The target is a DUF4878 domain-containing protein from Verrucomicrobiaceae: MLAVSVSLSGCGSKKHKSPEAVFEAAKSAMADEDMEGFMNCLTPESQDLLAGAMVMLGTMMKGLAALGGEDADAQQSMSKIGKVLEDHGLTEDAMKKMEGADESDPASAMKRLVEPVKDKAAFVGDMFEVFSGMEDGAAVQKDFQFKGTLKDIKIDGDSASAVLEDGGTSDPFQFKKVKGSWLIHLDPSELAGGFPGN

The starting design is an 89-residue minibinder: SKKSTKFIKLLIRMLEALLDKAEDLEKETEDDDDDKRRKRIRRIIEFAKVLIKKLERLKEKGSISGISVLKIVLNVVYAFYKFFVIEEN

The site is largely hydrophobic, built from target helices carrying L49 to L64, P106 to M110, F144 and L191, and bordered by acidic residues such as E103, E135 and D171. The binder lays helix 3 across it, flanked by helices 1 and 2. Every structure and binding effect here is computed, not measured. Each variant mutates the incumbent, the best binder so far, and is compared with it.

## Variant 1

What does F7->Y/L70->M/F84->E do to three hydrophobic contacts?

Result: The variant is less likely to bind, by the model. In the incumbent, F7 and L70 share target F144, while F84 touches target M98. Added polarity may be costly here, but with no reliable pose the cause stays open.

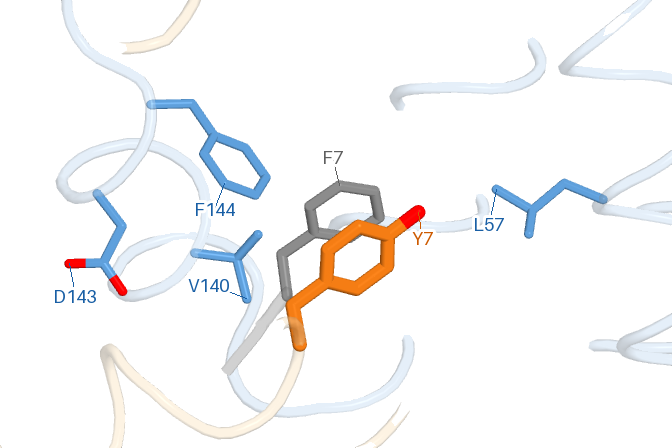
F7->Y near target V140 and F144, with the old side chain gray, the new one orange and target residues blue. Each close-up shows one of several predicted models, with close polar atoms joined by dashes; a bond that most other predictions lack is treated as absent in the text.

## Variant 2

How does helix 3 respond to L70->Y/F80->G/K82->M?

Result: Predicted binding is about unchanged, so the incumbent stays. Y70 keeps target L50 and F144 and adds L186. G80 only grazes target M60, and M82 gives up a salt bridge to target E103. Gains and losses may cancel.

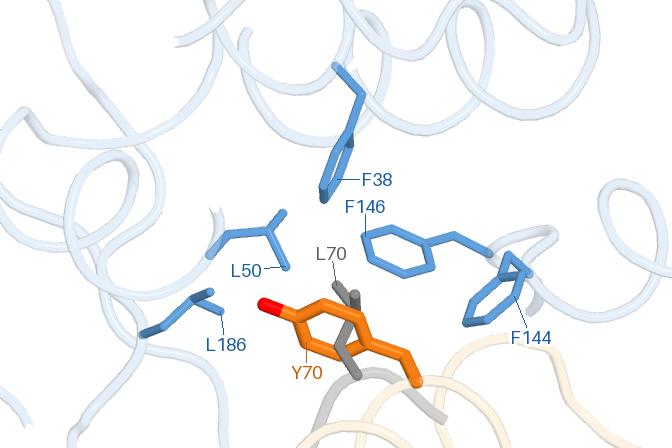
L70->Y among target L50, F144 and L186.

## Variant 3

What follows from K6->L/F7->H/F80->L?

Result: The model finds binding far less likely and offers no dependable pose. Binder K6 had touched target E135, and F80 target M60. Histidine is more polar than phenylalanine and may suit target V140 and F144 poorly.

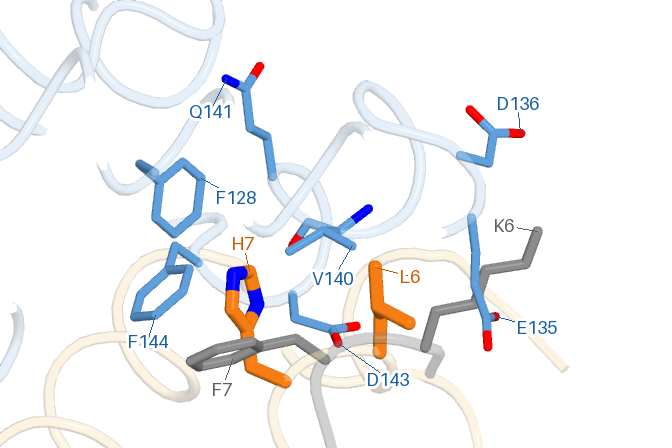
K6->L/F7->H laid onto the incumbent's pose, near target E135, V140 and F144.

## Variant 4

What if V73->F/L74->Y/Y78->S redistributes the rings on helix 3?

Result: Binding becomes more likely, by the model, and this variant is the new incumbent. V73 scarcely reached the target, whereas F73 packs against target A53, M54 and L57. Y74 adds target M110 and A192 to L49 and L191. S78 keeps target P106 but releases F195, which binder L51 and K54 now meet. Fuller hydrophobic packing plausibly helps, though no mutation is isolated.

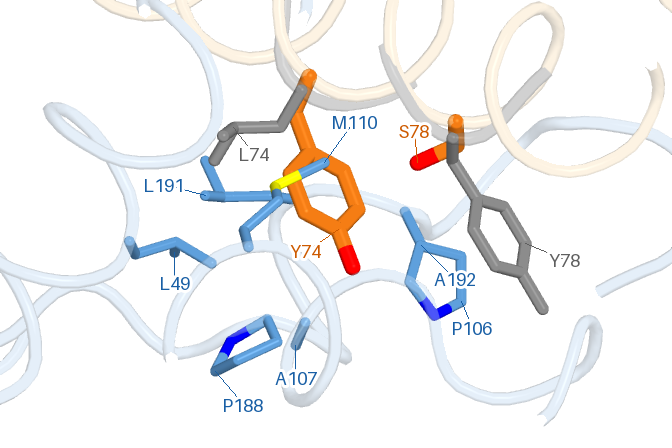
L74->Y/Y78->S near target L49, P106, M110 and L191.

## Variant 5

How do the polar replacements V50->N/V85->R fare?

Result: By the model, this variant is less likely to bind. R85 trades packing on target E103 for a salt bridge with D102, N50 loses a faint touch on target P196, and binder Y74 leaves target L49. An exposed salt bridge may not repay lost packing.

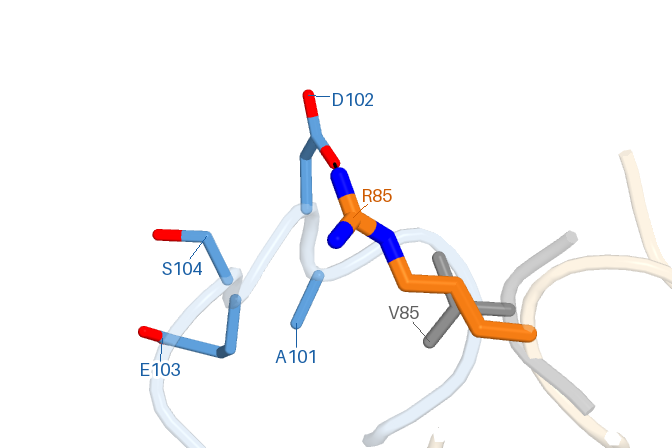
V85->R beside target D102 and E103.

## Variant 6

What comes of R40->N/L70->G/Y74->W?

Result: The predicted chance of binding falls steeply, and no pose is trustworthy. Asparagine cannot keep R40's salt bridge to target E103, glycine removes the side chain covering target L50, F144 and F146, and tryptophan may crowd target L191.

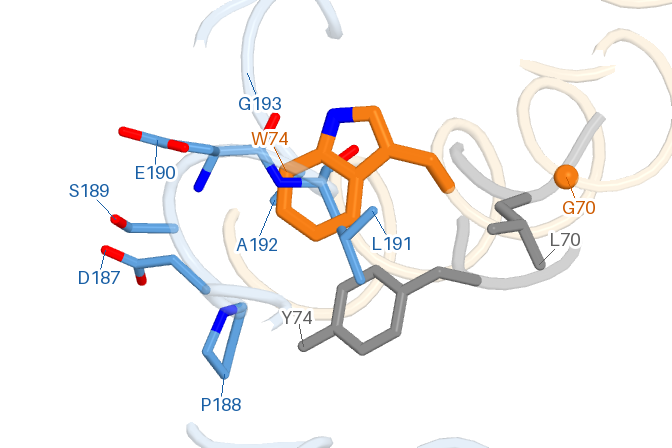
L70->G/Y74->W laid onto the incumbent's pose, near target E190, L191 and A192.

## Variant 7

How do the flanking helices take K6->R/R40->Y/F47->W?

Result: The model rates binding less likely. R6 hydrogen-bonds to the backbone of target D136 instead of E135. On helix 2, Y40 forfeits the bridge to target E103, and W47 loses light contact around target F195. Neither new ring finds a lasting partner.

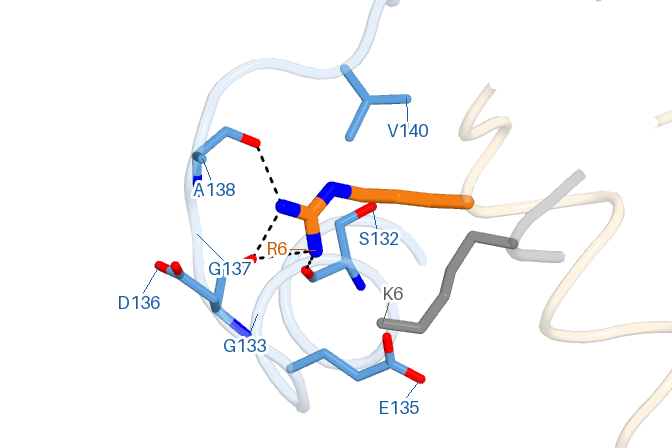
K6->R beside target E135 and D136.

## Variant 8

What is the effect of R13->E/Y74->F/F80->V?

Result: This variant is modelled as less likely to bind. F74 gains target L50 and A53 while losing A192, V80 still touches target M60, and position 13 remains out of contact. Binder M14 loses target M61. These contacts do not clearly explain the decline or prove that Y74's hydroxyl matters.

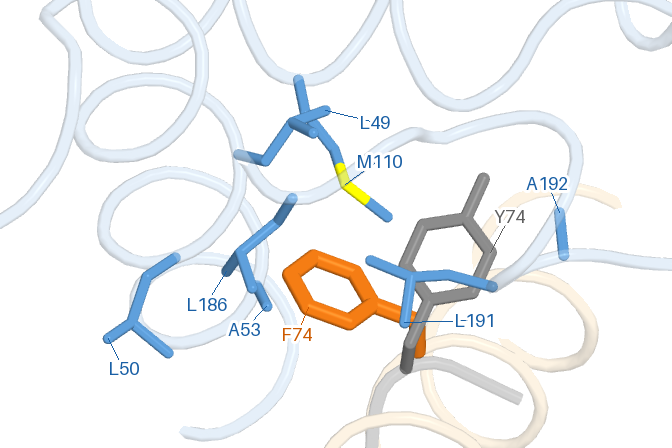
Y74->F among target L49, L50, M110 and L191.

## Variant 9

Where does V50->Y/V77->G/K82->T lead?

Result: Binding is less likely, by the model. V77 packed on target A53, M56 and M110, which G77 merely brushes, and glycine also tends to weaken helices. T82 settles against target E103, but Y50 finds no stable partner, and binder L70 slips off target F144.

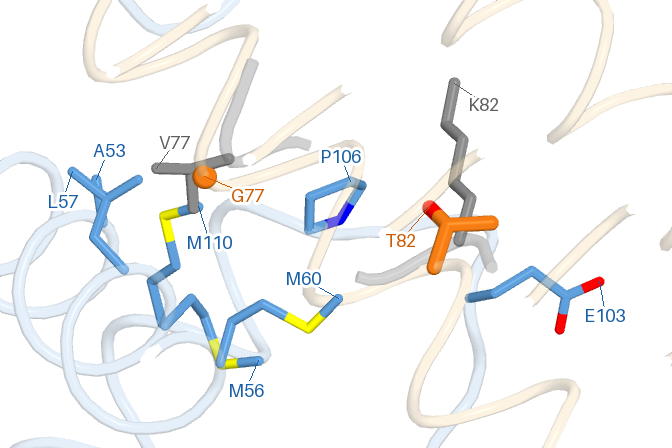
V77->G/K82->T near target A53, M56, E103 and M110.

## Variant 10

What happens with T5->L/S65->L/N75->P?

Result: The model makes this variant far less likely to bind and cannot place it with confidence. Proline probably disrupts helix 3 where N75 hydrogen-bonded to the backbone of target L191. The leucines also replace polar loop residues beside target D143 and D166.

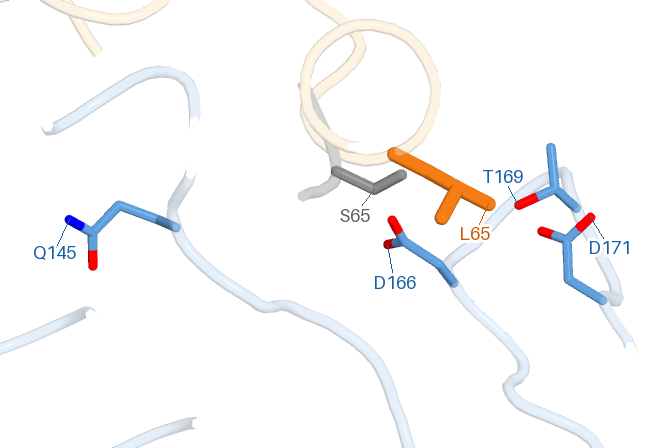
S65->L laid onto the incumbent's pose, near target Q145 and D166.

## Variant 11

What does I67->Y/E87->R do at the ends of helix 3?

Result: The variant is more likely to bind, by the model, and both mutations carry forward. Y67 retains target D171 and F173 and extends to L164 and L191. A ring with a polar tip plausibly suits this mixed surface. Position 87 makes no steady contact before or after, although its charge reversal could matter near an acidic target.

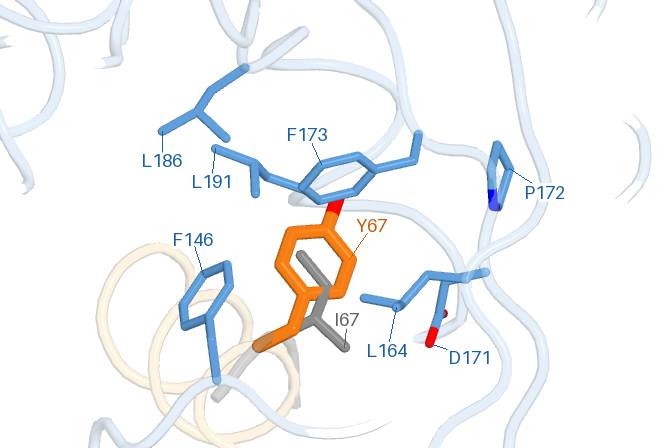
I67->Y among target L164, D171, F173 and L191.

## Variant 12

How does T5->M/M14->L/N75->Q compare?

Result: The model sees about the same chance of binding, and the incumbent stands. The pose shifts: M5 swaps a hydrogen bond with target D143 for packing on A139 and K142. L14 keeps target L57 and M61 but loses M60 and L64. Q75 adds a backbone hydrogen bond at target A192, perhaps offsetting losses.

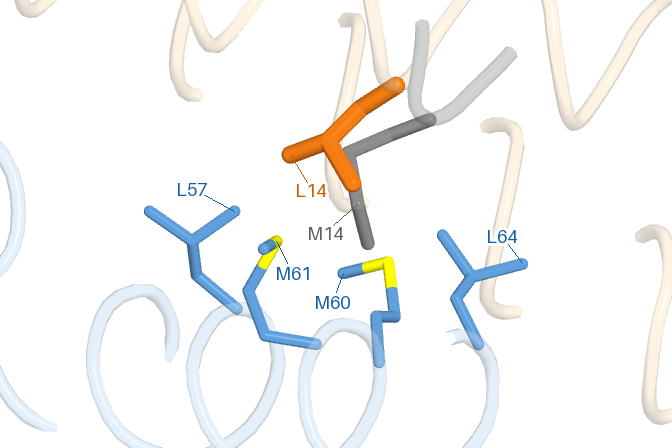
M14->L near target L57, M60, M61 and L64.

## Variant 13

What about K3->F/F73->L/Y74->D?

Result: Binding is far less likely in the model, with no credible pose. Aspartate would put a charge against target L49, M110 and L191, probably a heavy penalty. L73 also offers target A53, M54 and L57 less surface, and F3 cannot repeat lysine's hydrogen bond to target D136.

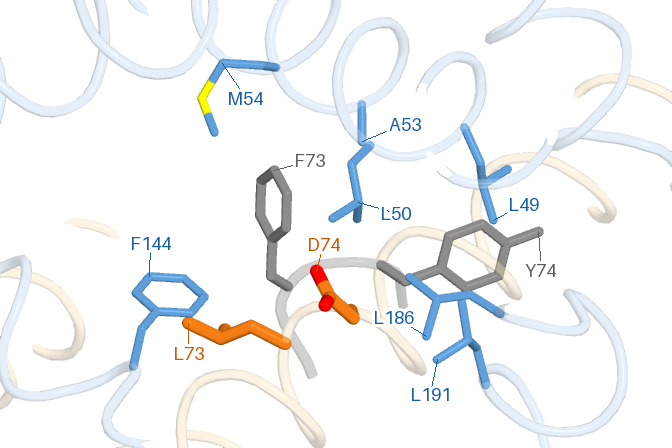
F73->L/Y74->D laid onto the incumbent's pose, near target L49, M54 and L191.

## Variant 14

What does S65->G/V69->L/N75->Q bring?

Result: The model judges this variant more likely to bind, making it the incumbent. The longer Q75 hydrogen-bonds to the backbones of target L191 and A192, where N75 reached only L191's. L69 keeps target D143 and F144, G65 gives up a hydrogen bond to target D166, and binder K6 gains backbone bonds at target S132 and A138. Q75 also appears in the neutral variant 12, so credit belongs to the combination.

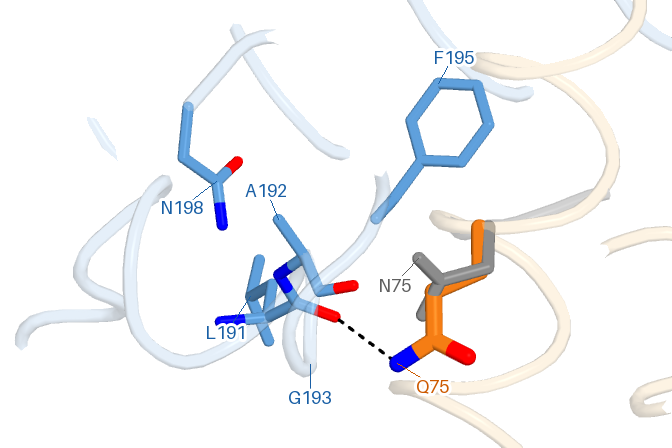
N75->Q beside target L191, A192 and F195.

## Variant 15

How does S4->N/K6->R/F7->I affect the start of the binder?

Result: The modelled likelihood of binding drops. N4 loses the hydrogen bond to target D143. R6 exchanges lysine's backbone bonds at target S132, E135 and A138 for a salt bridge with E135. I7 no longer reaches target L57, F131 or V140, and binder L10 and M14 lose target M61, suggesting that helix 1 loosens.

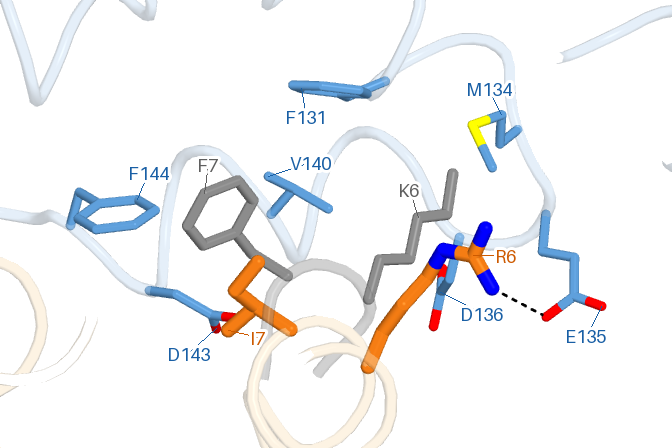
K6->R/F7->I near target F131, E135, V140 and F144.

## Variant 16

What is the outcome of F7->W/S63->W/Y81->M?

Result: This variant is far less likely to bind, by the model. W7 trades target V140 for F128, and M81 loses target M56. Binder K6 loses its bond to target A138, and M14 leaves target L64. Yet W63 adds packing on target Q145, K147 and G167, so contacts alone hardly explain so large a fall.

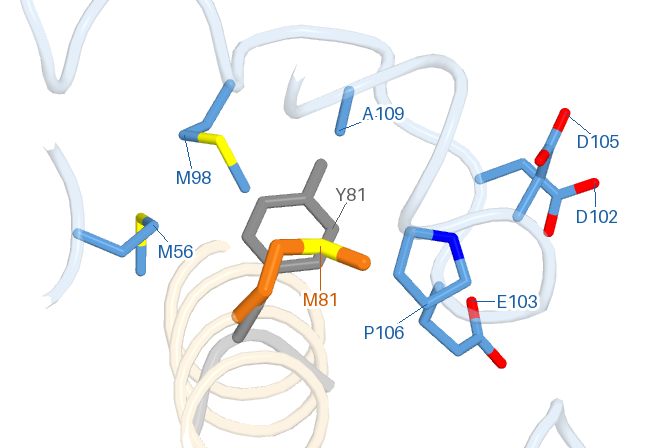
Y81->M near target M56, M98, P106 and A109.

## What the target wants

The best design overall is variant 14, carrying S65->G/I67->Y/V69->L/V73->F/L74->Y/N75->Q/Y78->S/E87->R, and it is predicted to be far more likely to bind than the start: SKKSTKFIKLLIRMLEALLDKAEDLEKETEDDDDDKRRKRIRRIIEFAKVLIKKLERLKEKGSIGGYSLLKIFYQVVSAFYKFFVIREN

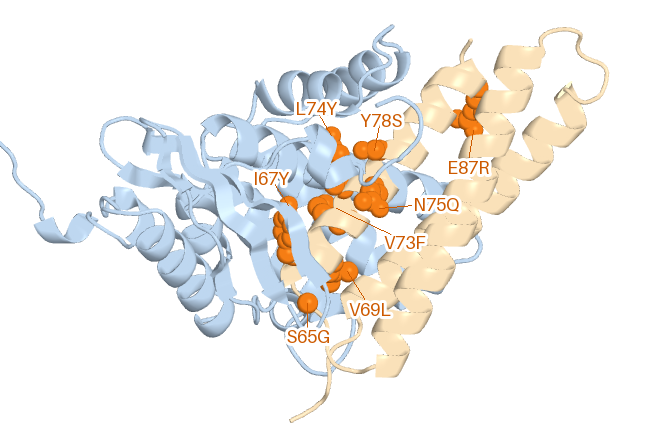
The final complex, with the target pale blue, the binder pale orange and side chains that differ from the start as orange spheres.

The predictions favor a helix 3 that fills the hydrophobic site: aromatic rings at binder positions 67, 73 and 74, hydrophobic side chains at 69, 70 and 77, and tyrosine at 81 against target M56 and P106. Glutamine at 75 can reach exposed target backbone, and a small serine is accommodated at 78.

On helix 1, they favor K6 bonding to the target backbone from S132 to A138, and F7 packed against target F131, V140 and F144, with M14 covering L57 to L64. Every variant replacing binder K6, F7 or Y74 fares worse, although always alongside other mutations.

The predictions argue against charge at 74, proline at 75, glycine at 70 or 77, and rings on helix 2 that find no partner. A new salt bridge or extra bulk is not enough in itself when established packing is lost.